User: The target is a thioesterase from Ponticaulis.

Target sequence: MADNDILSFEMILTALREEAADCFTDPVLVTIDFSKIADVDPKGGEAKVQRLKSSRRVAFLKAELYQEDALIFSAKAVFKARAGLE

Starting nanobody, numbered sequentially along the chain: QVQLQESGGGLVQAGGSLRLSCAASGSTDGITIMGWYRQAPGKQREFVAISWDGLLIYAGSVKGRFTISRDNAKNTVYLQMNSLEPEDTAVYYCNVLRPGEVYWGQGTQVTVSA

The predicted pose of the binder on its target:
Amino acid sequence: MADNDILSFEMILTALREEAADCFTDPVLVTIDFSKIADVDPKGGEAKVQRLKSSRRVAFLKAELYQEDALIFSAKAVFKARAGLE
Amino acid sequence: QVQLQESGGGLVQAGGSLRLSCAASGSTDGITIMGWYRQAPGKQREFVAISWDGLLIYAGSVKGRFTISRDNAKNTVYLQMNSLEPEDTAVYYCNVLRPGEVYWGQGTQVTVSA
């Protein structure tokens, strides 16, 4: 259901942004690819984030959303520190 | 209790542009996501674009051609669709998330002819 999709987006995006903020200040999302695994209500599920590659200016992150230990939604994202060259 | 009013759909030739609008009314405080999904005949409803916490996020198939924007004073989200292709033909749905509450518009038809 599309309702489950938007809830899963919010959970995944929140977890990704929190992890990116641990990598550097003021992260800006550059790209994200979502993969829907199952059409399941994500409420009460767990988002787990893994740093695939990170530096002071760029982070490559993977988020996986689990419901009752089953993977239901995932994403890979790239964040950058906001360019402050001005 | 959020009501969504979509507008701007229609028939357009390939390469053309359309601008969709969706105005939210009612209990609009606390809205976190405003966005657009679409559903082509025989396919599942799919993500097009969302605005979340000041971030603008697009499906890969529309990136560079579509632009989402949001006017918080009017509680309105827009989708500017440029360089339209026949594959963009679908019913486009406005979507709003408040914590624990998902709202959808009735949909507006976009048809792109070759």

Advisor: All structures and binding effects here are model predictions, and experiments might show something different.

User: What does Gly100Lys do to the starting nanobody?

Advisor: It is predicted to be helpful, and this becomes the working design. The starting nanobody has no reliable placement on the target. With lysine in CDR3 it finds one, though the new side chain only grazes target Leu7 and Lys43, too little to explain the gain.

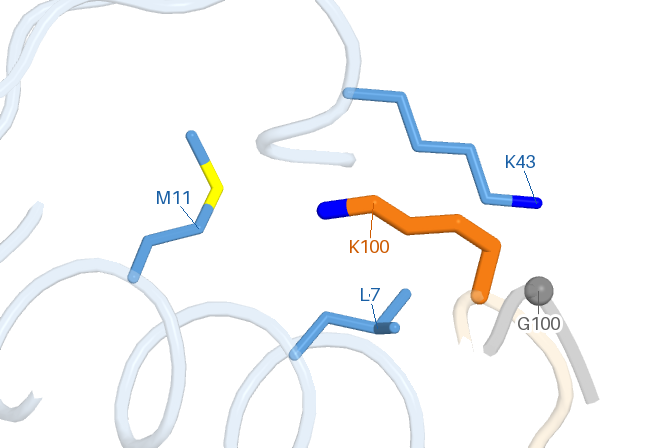
Gly100Lys near target Leu7, Met11 and Lys43, with the old side chain gray, the new one orange and target residues blue. Here and below, any dashes link polar atoms that lie close in one sampled model; some don't hold up in repeat predictions, and the text doesn't count them.

User: What about Ile33Leu + Ile50Leu?

Advisor: The pair is predicted to be helpful and is carried forward. In CDR1, residue 33 keeps target Ile6 but leaves Glu10, while residue 50 in CDR2 stays against target Phe9. Binder Trp52 now touches and hydrogen-bonds to Glu10, and binder Ile57 reaches target Leu29. Shifting the side-chain branches may let these neighbors settle closer.

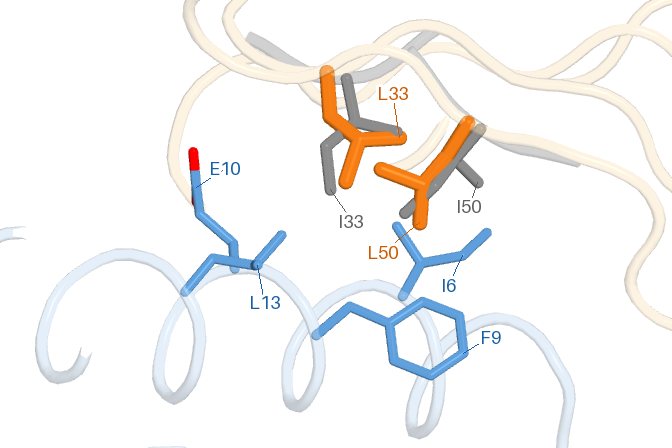
Ile33Leu + Ile50Leu with target Ile6, Phe9, Glu10 and Leu13.

User: And Thr32Lys?

Advisor: This change is predicted to be harmless but brings no gain, so the working design stands. The CDR1 threonine hydrogen-bonds to target Glu10, whereas lysine finds no lasting partner. Binder Trp52 also loses its bond to Glu10, which suggests these bonds are dispensable.

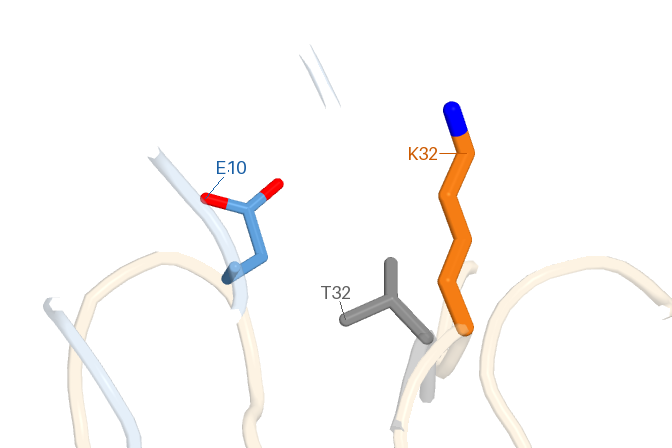
Thr32Lys beside target Glu10.

User: How does Leu50Tyr + Trp52Lys + Lys100Met fare?

Advisor: It is predicted to be very harmful and is dropped. The nanobody no longer has a convincing position. In the working design, Leu50 meets target Phe9, Trp52 covers helical target residues Glu10, Leu13, Thr14 and Arg17, and Lys100 sits at the fringe. Trading a broad ring for a positive charge near Arg17 is a plausible cause, but the other changes may contribute.

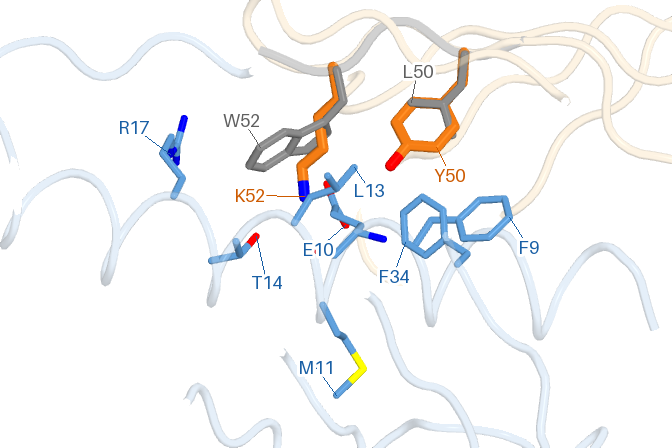
Leu50Tyr + Trp52Lys laid onto the earlier design's pose, with target Phe9, Glu10, Leu13, Thr14 and Arg17.

User: What happens with Leu33Asp + Asn95Lys?

Advisor: This design is also predicted to be very harmful, and it is discarded with no dependable binding pose. Leu33 and CDR3's Asn95 both lie against target Ile6. Burying charges beside that hydrophobic side chain probably costs too much lost hydration.

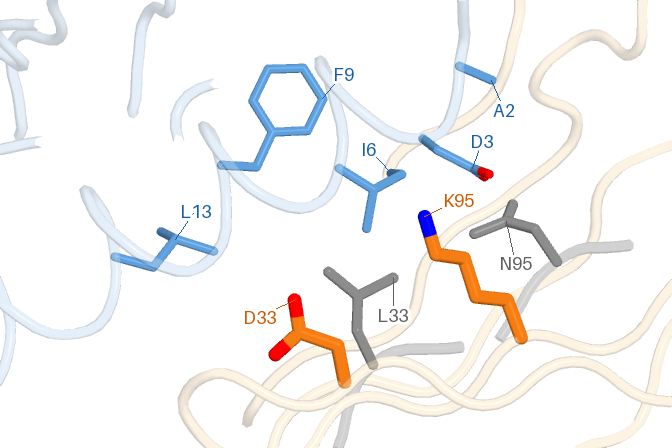
Leu33Asp + Asn95Lys with target Ile6, Phe9 and Leu13.

User: What about Thr32Gln + Asp53Asn?

Advisor: Together they are predicted to be harmful, so neither stays. Gln32 only brushes target Glu10, and the hydrogen bonds to it from binder residues 32 and 52 disappear. In CDR2, Asp53's salt bridge with target Arg17 gives way to a backbone hydrogen bond. Since Thr32Lys sheds the same Glu10 bonds without cost, the missing salt bridge is the likelier cause.

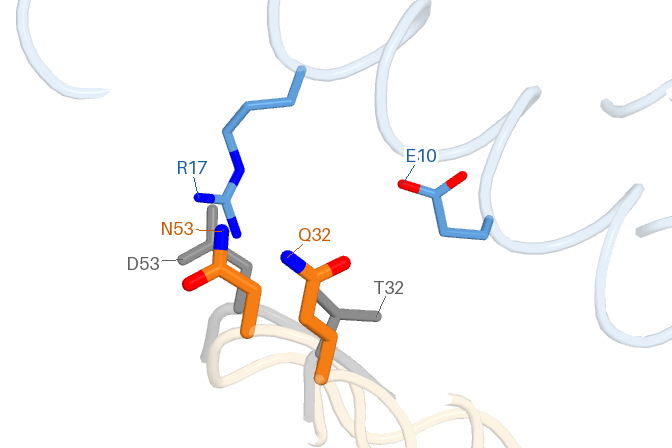
Thr32Gln + Asp53Asn with target Glu10 and Arg17.

User: And Ile57Leu + Leu97Phe?

Advisor: The combination is predicted to be very harmful and is set aside. CDR2's Ile57 spans target Leu13, Leu29, Ile32 and Phe34, but leucine keeps only Ile32 and Phe34. In CDR3, Phe97 adds target Leu7 to Leu97's partners, Ile6 and Glu10. Binder Leu55 gains target Ile32, and Trp52 moves off Glu10 and Thr14 toward Leu29. Either new shape may be disturbing the fit.

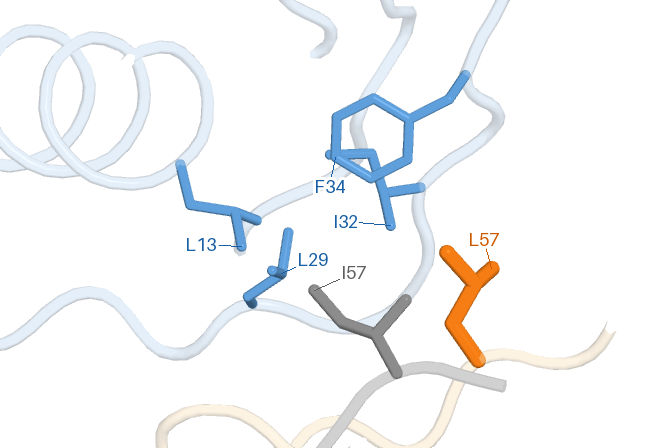
Ile57Leu with target Leu13, Leu29, Ile32 and Phe34.

User: What does Trp52Ser + Lys100Gln + Val102His do?

Advisor: It is predicted to be very harmful, leaving the placement uncertain, and is not kept. Serine cannot cover the helix as Trp52 does, and histidine puts a polar ring where CDR3's Val102 meets target Asp3 and Ile6. Those seem bigger losses than Lys100's faint contacts, though the effects cannot be separated.

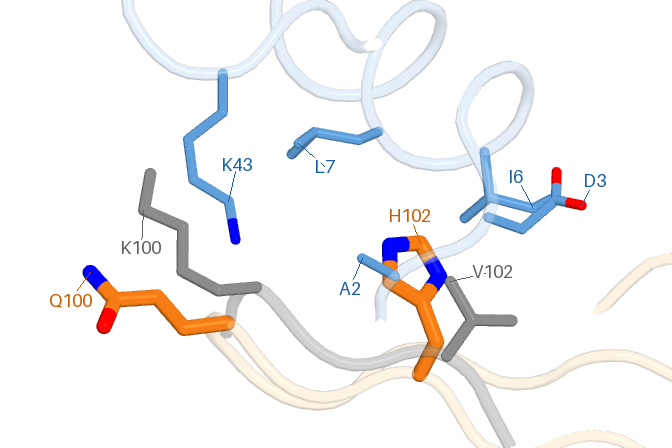
Lys100Gln + Val102His with target Asp3, Ile6, Leu7 and Lys43.

User: How about Thr32Ser + Leu55Tyr?

Advisor: These changes are predicted to be helpful and join the working design. CDR2's Leu55 touches only target Leu29. Tyrosine keeps that contact, reaches target Arg17 and Phe79, and hydrogen-bonds to the backbone of Pro27. Ser32 merely skims target Glu10, and neither it nor Trp52 retains a hydrogen bond there. Tyrosine's reach seems the likelier source of the gain.

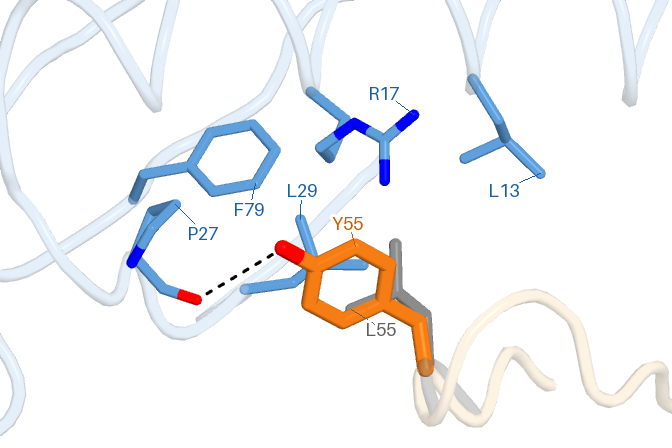
Leu55Tyr with target Arg17, Pro27, Leu29 and Phe79.

User: What about Trp52Phe?

Advisor: It is predicted to be harmless, with no advantage, so tryptophan stays. Phenylalanine covers the same target residues: Glu10, Leu13, Thr14 and Arg17. Binder Leu33 picks up Glu10, while Tyr55 loses its bond to target Pro27. A smaller hydrophobic ring appears sufficient.

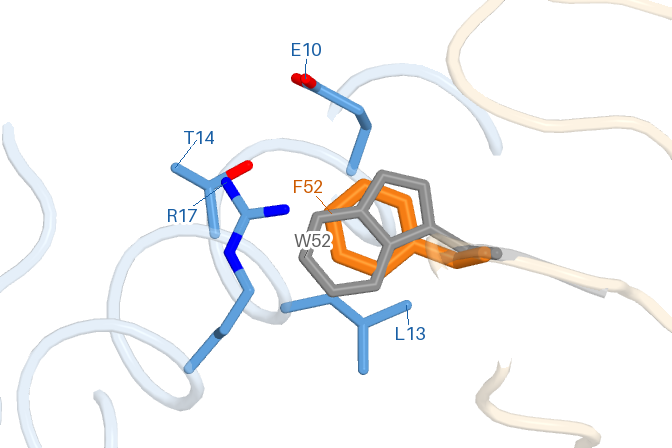
Trp52Phe against target Glu10, Leu13, Thr14 and Arg17.

User: And Asn95Leu + Lys100Tyr?

Advisor: This design is predicted to be harmful and is dropped. Leu95 meets target Ile6 as asparagine does. Lys100 by now makes a backbone hydrogen bond with target Lys43, whereas Tyr100 only grazes Leu7. Binder Ile57 also leaves target Phe34. Losing the lysine may matter, but that change is not isolated.

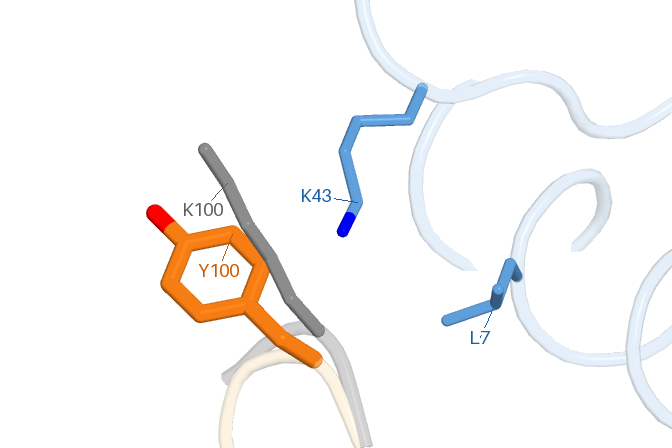
Lys100Tyr near target Leu7 and Lys43.

User: What does Trp52His do?

Advisor: Histidine is predicted to be harmful here, so the working design stands. Of tryptophan's target partners, it keeps only Leu13. Binder Asp53 gains a backbone hydrogen bond with target Arg17, and Val102 loses target Leu7. This small, polar ring apparently covers too little of the helix.

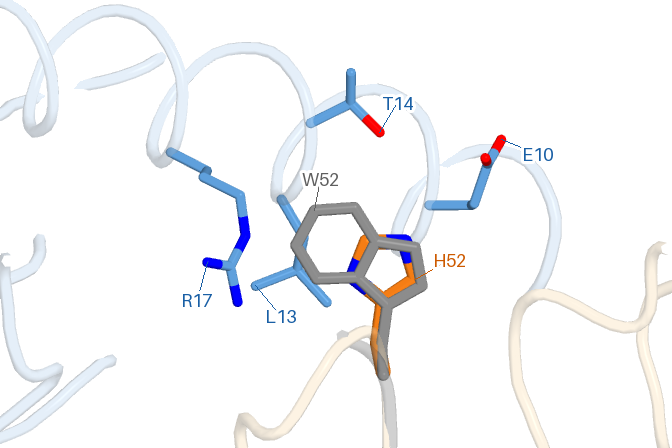
Trp52His with target Glu10, Leu13, Thr14 and Arg17.

User: How does Asn95Phe + Leu97Phe fare?

Advisor: The pair is predicted to be harmful and is not kept. Residue 95 still meets target Ile6, and residue 97 still meets Ile6, Leu7 and Glu10. Elsewhere, binder Leu33 loses Ile6, Trp52 loses Glu10, and Tyr55 loses target Phe79. The added bulk may push the surfaces apart.

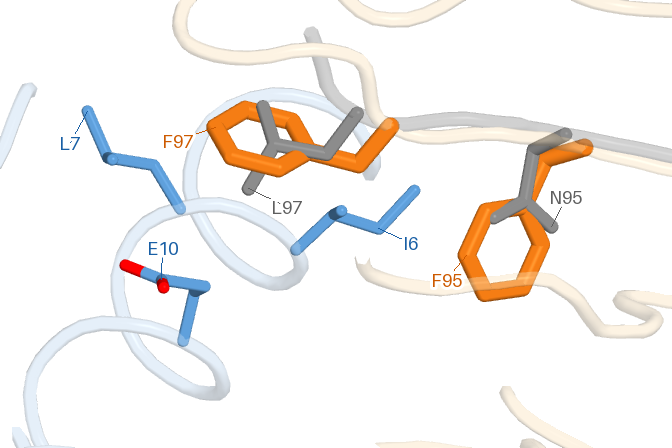
Asn95Phe + Leu97Phe with target Ile6, Leu7 and Glu10.

User: What about Val102Arg?

Advisor: It is predicted to be very harmful and is discarded, with no reliable pose remaining. Valine nestles against target Asp3, Ile6 and Leu7. A long, charged side chain probably fits that largely hydrophobic spot poorly, even with an aspartate nearby.

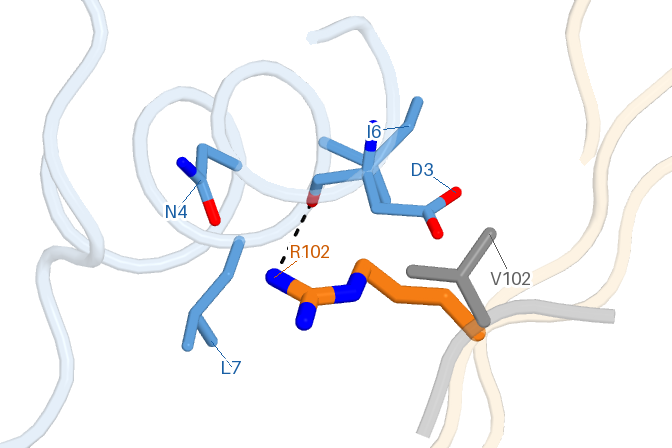
Val102Arg with target Asp3, Asn4, Ile6 and Leu7.

User: And Val102Pro?

Advisor: Proline too is predicted to be very harmful, so valine stays. It keeps target Asp3 but loses Ile6 and Leu7, and binder Ile57 slips off target Phe34. Being small and nonpolar seems insufficient, perhaps because proline also constrains the backbone.

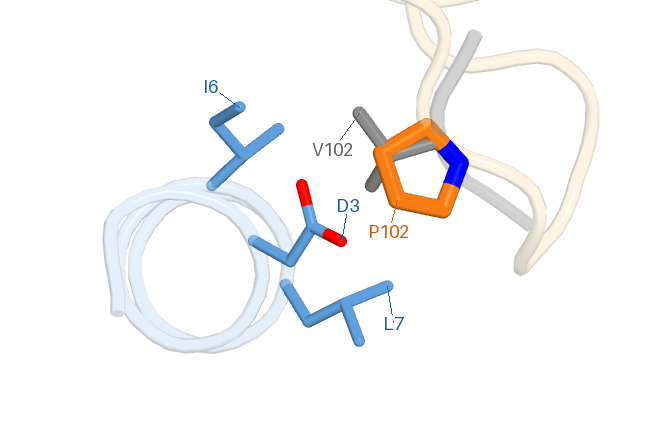
Val102Pro with target Asp3, Ile6 and Leu7.

User: What happens with Ile57Glu?

Advisor: This change is predicted to be very harmful and is left out. The nanobody's position becomes uncertain. Isoleucine sits among target Leu13, Leu29, Ile32 and Phe34, a hydrophobic patch where helix meets strands, which likely offers a carboxylate nothing to replace water.

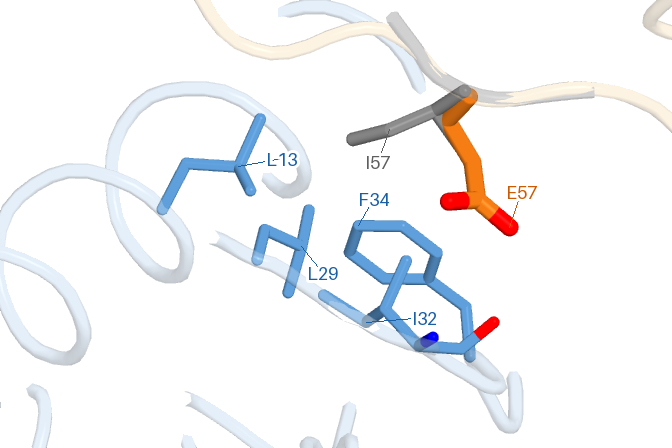
Ile57Glu laid onto the earlier design's pose, with target Leu13, Leu29, Ile32 and Phe34.

User: How about Trp52Phe + Asn95Phe + Pro99Gln?

Advisor: The set is predicted to be helpful and becomes the working design. Phe52 holds target Leu13, Thr14 and Arg17 but releases Glu10. Phe95 stays against target Ile6, and CDR3 residue 99 has no lasting contact before or after. Binder Lys100 trades its bond with target Lys43 for a salt bridge with Glu10, Leu33 shifts from Ile6 to Glu10, and Ile57 loses target Phe34. Trp52Phe alone is neutral, so the gain may involve a more hydrophobic partner for Ile6 or a looser CDR3 that frees the lysine.

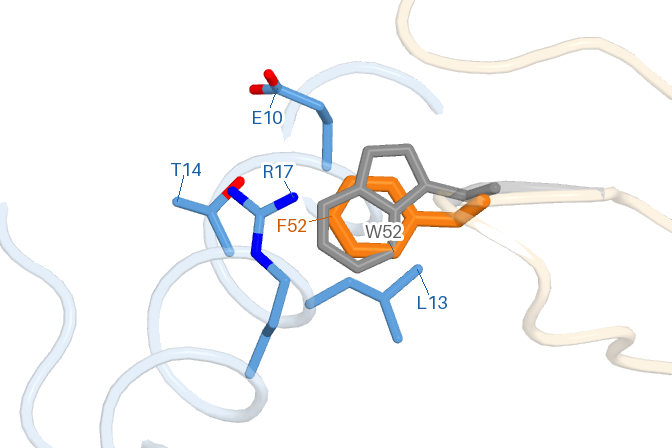
Trp52Phe with target Glu10, Leu13, Thr14 and Arg17.

User: And Phe52Leu?

Advisor: It is predicted to be harmful, so phenylalanine stays. Leucine keeps target Leu13 and gains Glu10, but loses Thr14 and Arg17. Binder Tyr55 loses its bond to target Pro27, and Ile57 leaves target Leu29. Hydrophobicity without a broad ring seems inadequate.

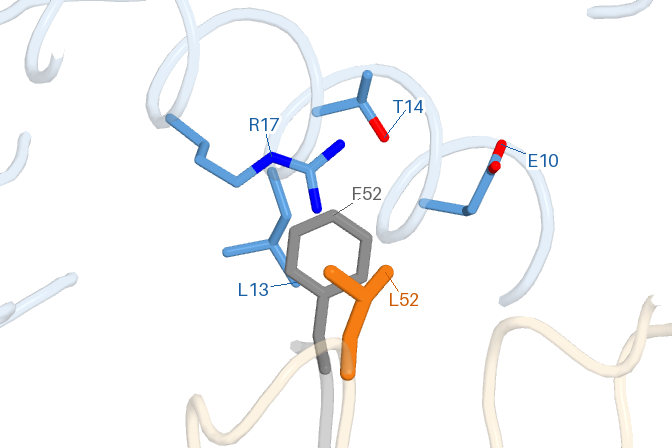
Phe52Leu with target Glu10, Leu13, Thr14 and Arg17.

User: Which design is best overall, and what does this target want?

Advisor: The best carries Thr32Ser + Ile33Leu + Ile50Leu + Trp52Phe + Leu55Tyr + Asn95Phe + Pro99Gln + Gly100Lys. It is predicted to bind far better than the start, with a confidently modelled interface.

Its sequence is: QVQLQESGGGLVQAGGSLRLSCAASGSTDGISLMGWYRQAPGKQREFVALSFDGYLIYAGSVKGRFTISRDNAKNTVYLQMNSLEPEDTAVYYCFVLRQKEVYWGQGTQVTVSA

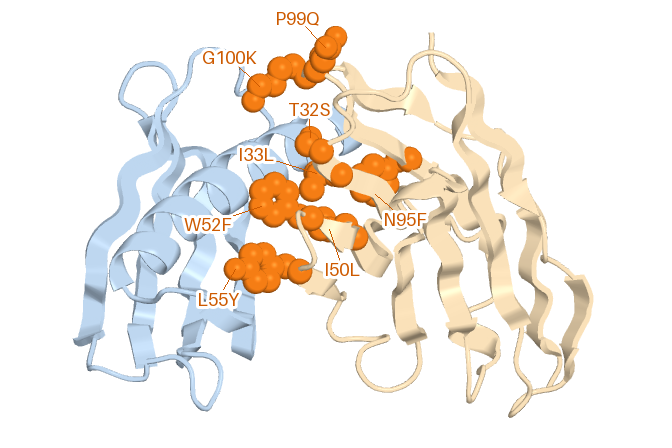
The final complex, with the target pale blue, the binder pale orange and side chains that differ from the start as orange spheres.

The predictions favor hydrophobic cover along the target's helical face. Binder Phe95, Leu97 and Val102 surround target Ile6, joined by framework Tyr37 and Trp104, the latter also hydrogen-bonding to target Asp3. Binder Phe47 and Leu50 meet target Phe9. Binder position 52 does best with tryptophan or phenylalanine over target Leu13, Thr14 and Arg17. Toward the strands, the predictions favor isoleucine at 57 and a tyrosine at 55 that reaches target Pro27 and Phe79.

The favored charges have opposite partners: binder Asp53 with target Arg17, and binder Lys100 with target Glu10. Hydrogen bonding from binder position 32 looks optional.

The predictions argue against charge at binder positions 57 and 102, proline at 102, and histidine or leucine at 52. Charges at 33 and 95, leucine at 57 and phenylalanine at 97 also look unfavorable, though each appears only alongside another change.